# Designing a minibinder against a DNA polymerase beta domain protein region

Target sequence: MQAIKEQNLKEQVFEFLKTHKDELYEKFGVLHGGFFGSVAKGKEKENSDIDIYVEIEYSRIDLNAYLELIEYLEKAFKRKVDIITSNQLKHMRNHYKQNIIKNEIIHVF

Starting binder: SEAEAYRLESREGRRFLRRVIRKAARHPLFRGMSEREVGSLLFRIKQQAPDDETFFRFIEALARELQ

Co-folded model of the target and the binder:
């Protein structure tokens, strides 16, 4: 096991989602969480956004709470965060983009 | 556009969305609905939209009606 003081961004995002899954559920109704895009591929640049995938329990969350989720994650990662939900991905018309995202997702919980 | 949809996820876009929710909850079009109920409706619409640009255009049209 490496005992160094810093992890790459991919590992930081993975560990944050894993260790905070209970809070994400209790505060925001997040049932499943993952990430994709440049960070998942280890190709992020200095100012790359973090692309987060979530499955959310609809009956527990409104638009204000969803916006709070974005702010919570941006504070944690100190970067802009883009979220796609499982339902948005399911209904996405661009099937090429849909397949790319499905194949890129690292499912954390 | 996609750039405009991206701006809804920004700090400024989120403030705009919160203003739309507050205004909608006070508007006759949403008579009898609380801010939470308006927010739940808008979130459901967002989940059913084929992309973020479509949701953004809906929000823009709504904001104009609330003026």
């Amino acid at each position: 096991m490496q005992a160094i003081k810093e992890q790459n961004l991919k590992e930081q995002v993975f560990e944050f989602l894993k260790t905070h899954k209970d809070e994400l559920y209790e505060k925001f109704g997040v049932l499943h969480g993952g990430f994709f895009g440049s960070v998942a591929k280890g190709k992020e640049k200095e100012n790359s956004d973090i692309d987060i995938y979530v499955e959310i329990e609809y009956s527990r969350i409104d638009l204000n709470a969803y916006l709070e989720l974005i702010e919570y994650l941006e504070k944690a990662f100190k970067r802009k965060v883009d979220i796609i939900t499982s339902n948005q991905l399911k209904h996405m018309r661009n099937h090429y983009k849909q397949n790319i995202i499905k194949n890129e997702i690292i499912h954390v919980f | 556009s996609e750039a405009e949809a991206y701006r809804l996820e920004s700090r400024e876009g989120r403030r705009f969305l919160r203003r739309v929710i507050r205004k909608a909850a006070r508007h006759p079009l949403f008579r009898g609905m609380s801010e939470r109920e308006v927010g739940s409706l808008l979130f459901r619409i967002k989940q059913q939209a084929p992309d973020d640009e479509t949701f953004f255009r809906f929000i823009e049209a709504l904001a104009r009606e609330l003026q």

All structures and binding effects here are model predictions, not experimental findings.

## Trial 1: E9I

What does E9I do in the binder's first loop?

Prediction: It comes out behind the starting design. Glutamate sits near the like-charged target D82, while isoleucine finds no lasting partner. Removing that repulsion is apparently not enough, perhaps because a hydrocarbon offers an aspartate nothing.

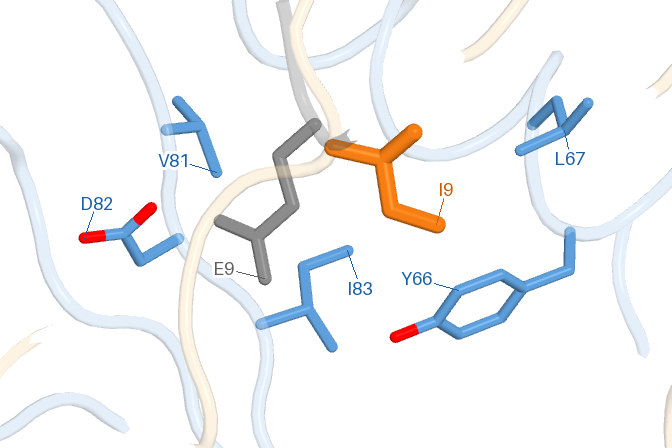
E9I near target V81, D82 and I83, with the old side chain gray, the new one orange and target residues blue. Each close-up shows one of several predicted models, with close polar atoms joined by dashes; a bond that most other predictions lack is treated as absent in the text.

## Trial 2: E9R/I21M/S40Q/P50Y

How does the binder fare with E9R/I21M/S40Q/P50Y?

Prediction: It ranks lower than the start. R9 gains a salt bridge to target D49, M21 reaches target N64, and Q40 meets target D62. Y50, like proline, rests against target R93. However, binder F43 and Q47 lose packing against target Y58 and T85, respectively, which may outweigh the gains.

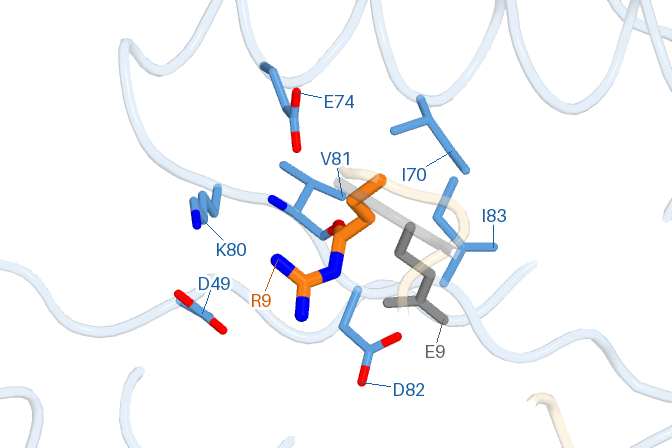
E9R with target D49, K80 and D82.

## Trial 3: R14I

Can isoleucine replace arginine in helix 1, as in R14I?

Prediction: The mutant falls far behind, with no reliable binding pose. R14 lies along target L67 and I70 and forms salt bridges with target E71 and E74. Its long stem and charged tip probably suit this partly greasy, partly acidic surface better than a short, neutral branch.

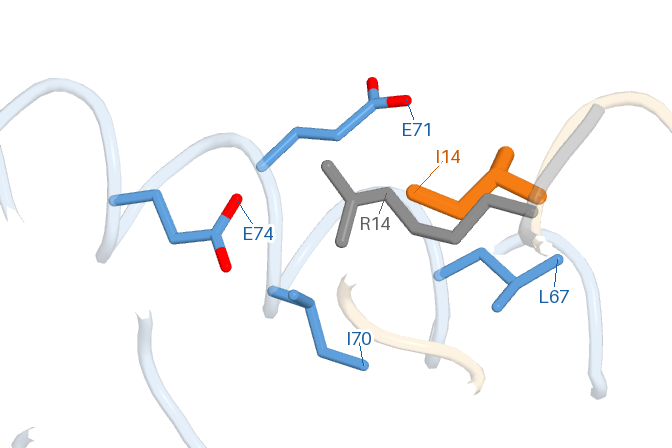
R14I with target L67, I70, E71 and E74.

## Trial 4: E9Q/R36E/F43Y/K46V

What follows from E9Q/R36E/F43Y/K46V?

Prediction: The set is very harmful, leaving the binder's placement uncertain. In helix 2, F43Y adds a hydroxyl amid target Y58, I61, L63 and Y66, K46V shortens a side chain touching target Y66, and R36E puts an acid near target D62. Any of these could contribute.

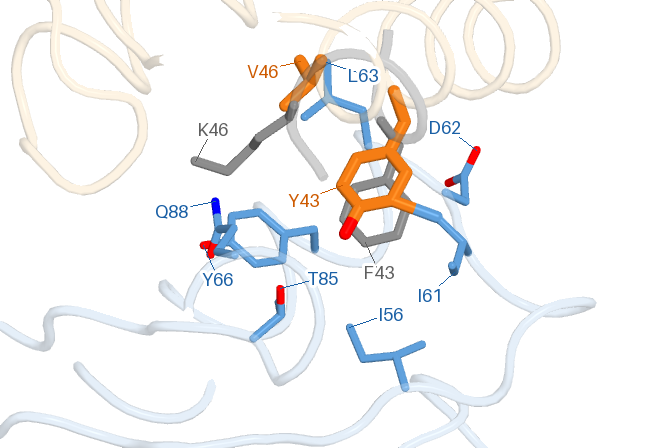
F43Y and K46V with target I61, L63, Y66 and Q88.

## Trial 5: Y6T

Does Y6T make a difference?

Prediction: It ranks about level, and the starting design stays. This loop tyrosine only grazes target D49, K80 and D82, and threonine still brushes the latter two. The ring seems to contribute little.

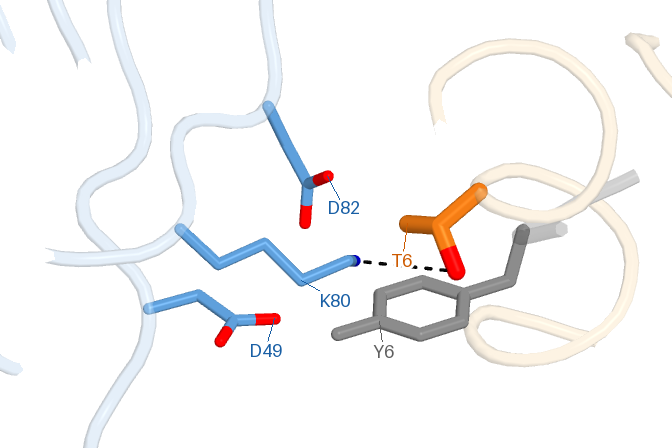
Y6T with target D49, K80 and D82.

## Trial 6: E9N/V20L/S34T/F43L

Where does E9N/V20L/S34T/F43L place the design?

Prediction: It comes out ahead and becomes the best design so far, with all four mutations carried forward. N9 replaces a like-charge encounter with a hydrogen bond to target D82. L43 keeps phenylalanine's contacts with target Y58, I61, D62, L63 and Y66, and binder R36 settles against target D62. Positions 20 and 34 stay off the interface. The new hydrogen bond is a plausible benefit, but no mutation is isolated.

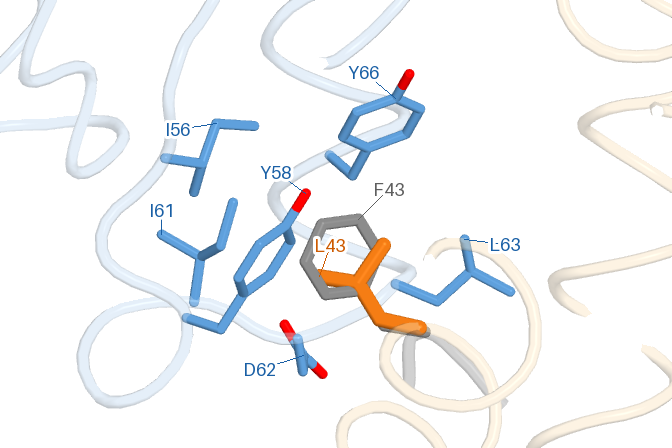
F43L with target Y58, I61, L63 and Y66.

## Trial 7: E2K/N9Q/A49F/D52Q

What is the effect of E2K/N9Q/A49F/D52Q?

Prediction: The variant is inferior by the score. Q9 hydrogen-bonds to target D49 instead of D82, Q52 switches from target Q88 to D82, and K2 and F49 find no stable partner. Binder P50 and D51 lose their hold on target R93, a possible source of the decline.

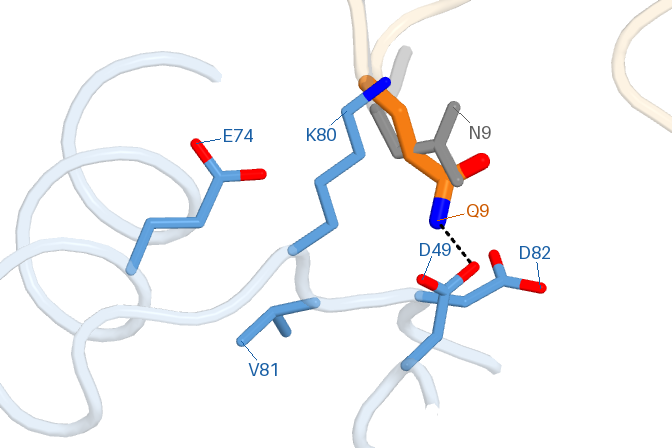
N9Q with target D49, K80 and D82.

## Trial 8: P50I

What happens with P50I, in the loop after helix 2?

Prediction: It ranks lower than the best design so far. Isoleucine still touches target R93, but the backbone hydrogen bond to that residue disappears, as does binder D51's salt bridge. Proline's rigid ring probably shapes the loop for these interactions.

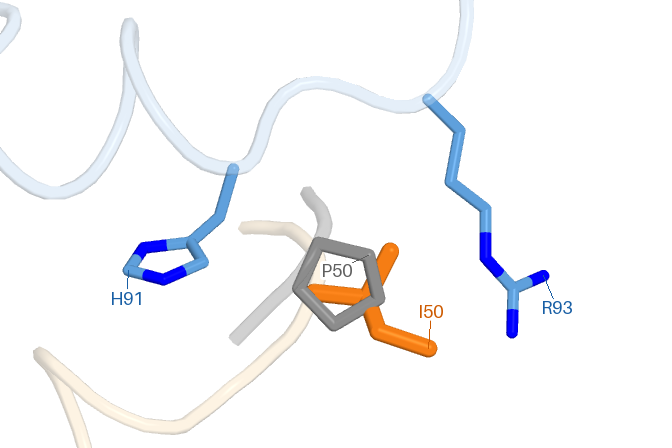
P50I with target H91 and R93.

## Trial 9: N9Q/L43M/Q48L/P50A

How does N9Q/L43M/Q48L/P50A compare?

Prediction: It is markedly inferior by the score. Q9 bonds to target D49 and V81, and L48 leans on target H91. But binder M43 and Q47 both lose target Y58, A50 lacks proline's backbone bond to target R93, and binder D52 approaches the like-charged target D82. These costs seem to exceed the gains.

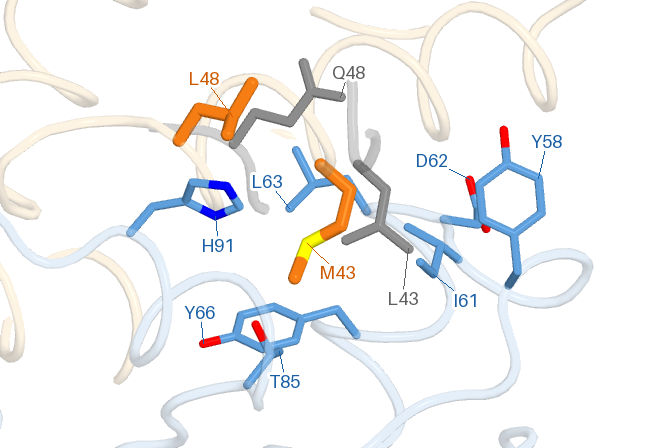
L43M and Q48L with target Y58, L63, Y66 and H91.

## Trial 10: R14Y/R18K/E35M/A49E

What comes of R14Y/R18K/E35M/A49E?

Prediction: The design ranks much lower and cannot be placed reliably. Binder R14 and R18 both meet target L67 and E71. Lysine keeps the charge at 18, but tyrosine removes it at 14. That loss is a likely suspect given R14I, although it is not isolated here. Positions 35 and 49 are marginal contacts beforehand.

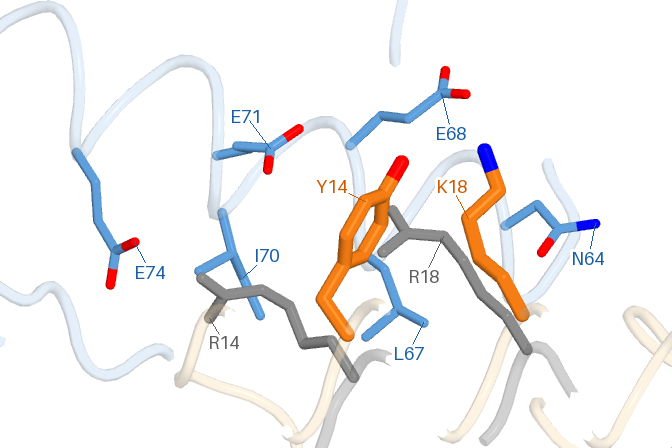
R14Y and R18K with target L67, E71 and E74.

## Trial 11: L8I/N9E/L20V/K46L

What is the net effect of L8I/N9E/L20V/K46L?

Prediction: The set is neutral overall and is not carried forward. I8 makes looser contact with the target helix, E9 restores the like charge beside target D82, and V20 stays off the interface. L46 keeps target Y66 but gives up a hydrogen bond to target Q88, and binder P50 loses its backbone bond. A level result could conceal opposing effects.

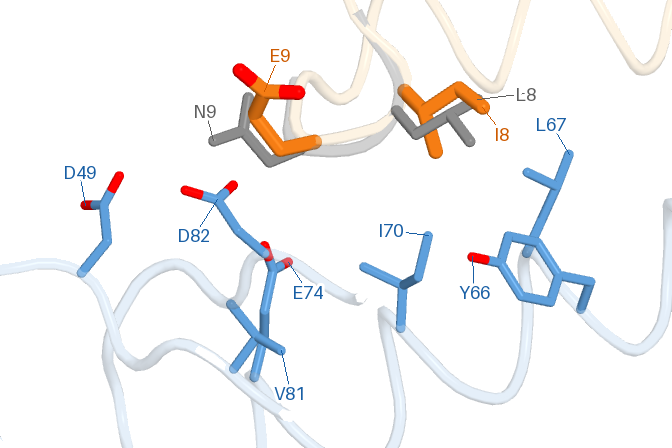
N9E and L8I with target Y66, I70 and D82.

## Trial 12: D51Y

How does the loop mutation D51Y fare?

Prediction: It comes out behind. Aspartate forms a salt bridge with target R93, whereas tyrosine merely lies against it, and binder P50's backbone bond is lost too. Charge pairing appears to serve this loop better than a ring does.

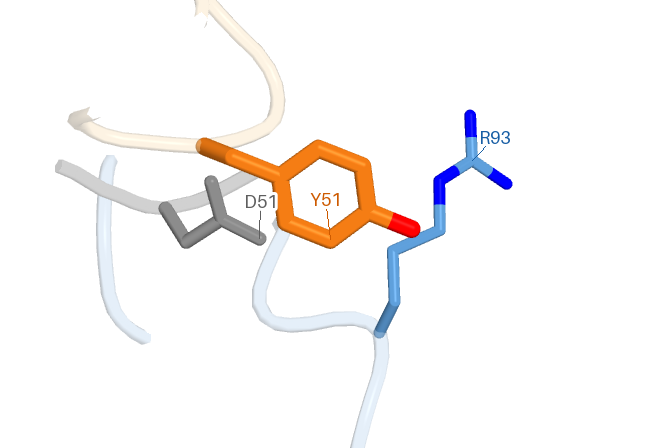
D51Y with target R93.

## Trial 13: N9K/R18L/G39H/Q47H

What does N9K/R18L/G39H/Q47H do?

Prediction: It is strongly harmful, and no dependable pose emerges. R18L removes the charge paired with target E71. G39H adds bulk where the binder's backbone bonds to that of target L63. The other mutations replace hydrogen-bonding partners of target D82 and Y58. The blame cannot be apportioned.

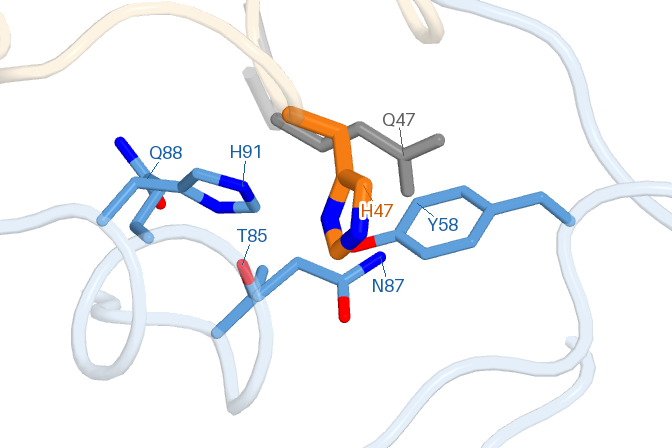
Q47H, overlaid on the earlier design's pose, with target Y58, T85 and H91.

## Trial 14: E2D/Y6A/L8N/L43H

Where does E2D/Y6A/L8N/L43H rank?

Prediction: It lands far behind. Positions 2 and 6 remain free of the target, while N8 trades contact with target Y66 and I70 for a backbone bond to target K80. H43 bonds to the backbone of target D62 but loses target Y58, as does binder Q47. Binder D51's salt bridge also goes. New polar bonds seem poor compensation for the lost packing.

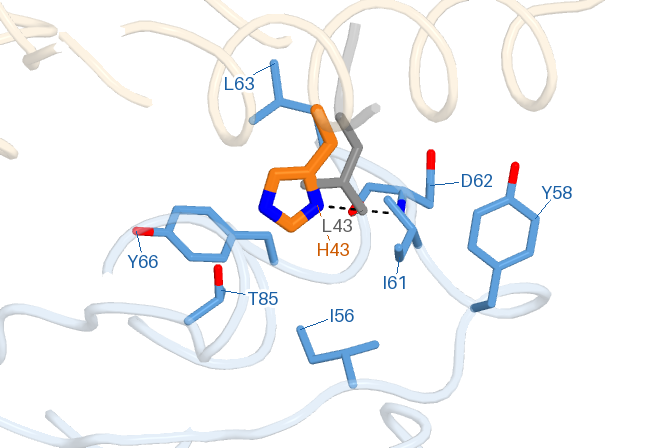
L43H with target Y58, D62, L63 and Y66.

## Trial 15: I21S

What is the result of I21S in helix 1?

Prediction: It ranks much lower. Isoleucine covers target L63, which the small, polar serine fails to engage. Binder L17 also loses target L67, although binder R18 gains a hydrogen bond to target N64. Hydrophobic bulk here probably helps seat the helix.

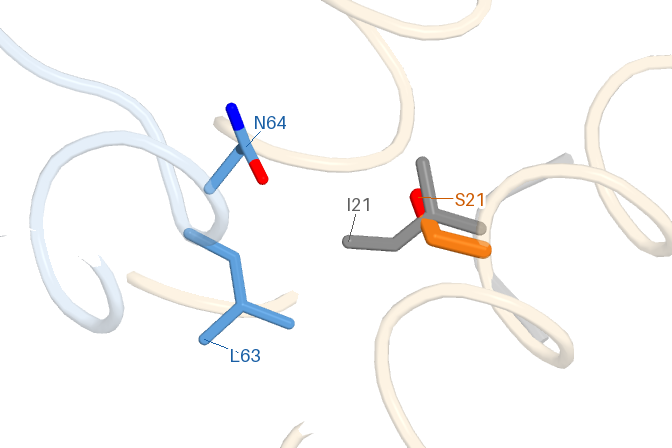
I21S with target L63 and N64.

## Trial 16: E2S/N9Y/R18A/S40N

How does the binder respond to E2S/N9Y/R18A/S40N?

Prediction: It is far inferior by the score, with its position on the target unresolved. R18A removes the side chain spanning target L67 and E71, and N9Y puts a large ring in place of the amide bonded to target D82. These are likelier causes than the peripheral changes at 2 and 40.

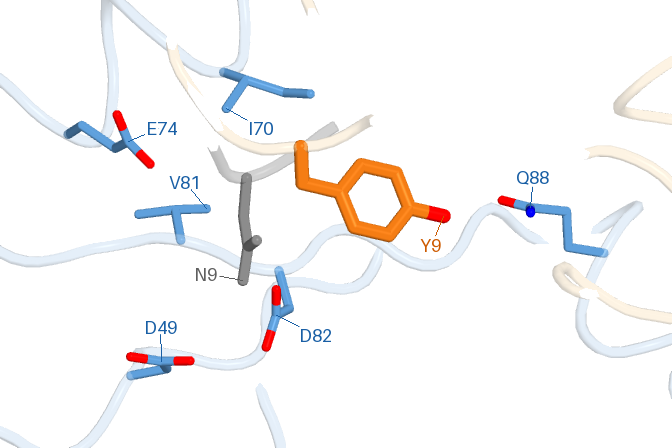
N9Y, overlaid on the earlier design's pose, with target D49, V81 and D82.

## Trial 17: K46L

What does K46L do on its own?

Prediction: It is helpful and is carried into the new best design so far. Leucine keeps the contact with target Y66 while giving up lysine's hydrogen bond to target Q88. A nonpolar side chain plausibly suits the aromatic ring better. This suggests that the other mutations in trial 11 together offset its benefit.

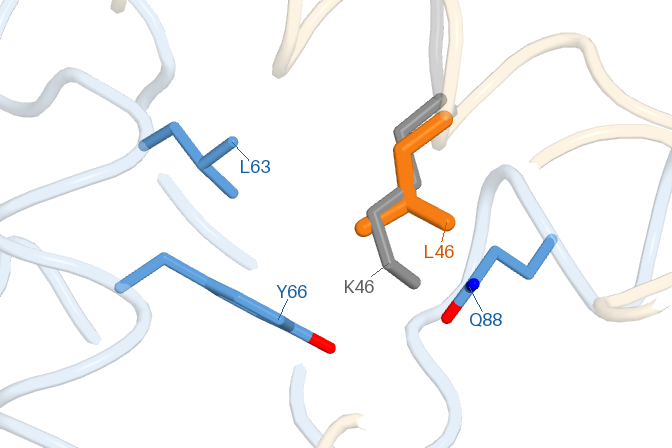
K46L with target L63, Y66 and Q88.

## Trial 18: L8E/E35L/R36P/L46K

What happens under L8E/E35L/R36P/L46K?

Prediction: The variant comes out behind. E8 rests against target Y66 and I70, and L35 only skims the target. P36 loses arginine's bond to the backbone of target R60, and binder N9 loses a bond to target D49. L46K keeps target Y66 but reverses a favorable mutation, which may explain some of the drop.

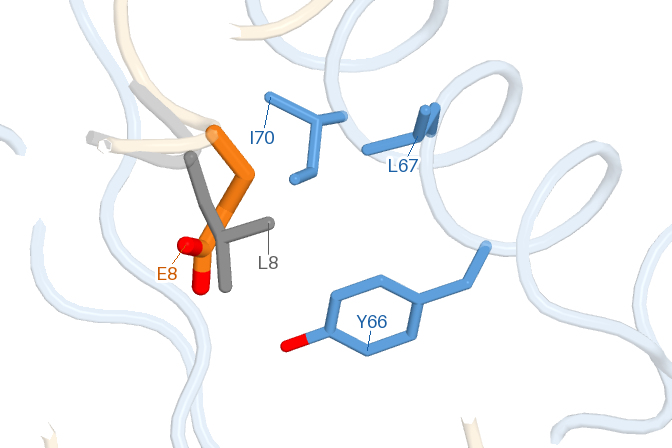
L8E with target Y66, L67 and I70.

## Trial 19: L17R/I21E/L43F/Q47N

How does L17R/I21E/L43F/Q47N perform?

Prediction: It ranks far lower, without a trustworthy pose. L17R and I21E put charges where the binder meets target L67 and L63, a likely mismatch. Q47N shortens the side chain reaching target Y58 and T85. L43F restores a residue compatible with the starting pose, so it is a less obvious suspect.

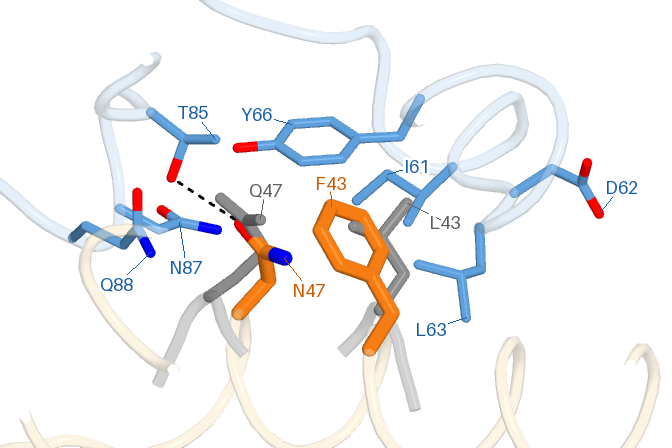
L43F and Q47N with target L63, Y66 and T85.

## The final design

The best design overall comes from trial 17 and carries E9N/V20L/S34T/F43L/K46L. It ranks higher than the start, and its interface is predicted with confidence.

Final binder: SEAEAYRLNSREGRRFLRRLIRKAARHPLFRGMTEREVGSLLLRILQQAPDDETFFRFIEALARELQ

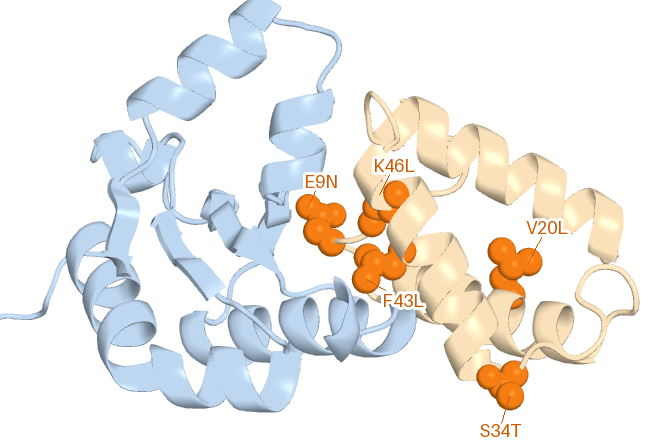
The final complex, with the target pale blue, the binder pale orange and side chains that differ from the start as orange spheres.

## What this target wants

The predictions favor hydrophobic cover for target L63, Y66 and L67, supplied by binder L17, I21, L42, L43 and L46. Single mutations support a substantial nonpolar side chain at 21 and leucine over lysine at 46. Binder G39 lies backbone to backbone with target L63, so it is probably best kept small.

Beside that patch, they favor long, positive side chains facing target E71 and E74. The evidence is direct for binder R14 and comes only from combined mutations for R18.

At the edges, the favored design uses a neutral amide, binder N9, against target D49 and D82, and binder Q47 against target Y58 and T85. Binder P50 and D51 are each preferred to the replacement tried alone near target R93, although D51's salt bridge is not among the final modelled contacts.

The predictions argue against removing the charge at 14, making the hydrophobic contacts polar, or disturbing the loop at 50 and 51. Extra hydrogen bonds elsewhere do not appear to repay those losses.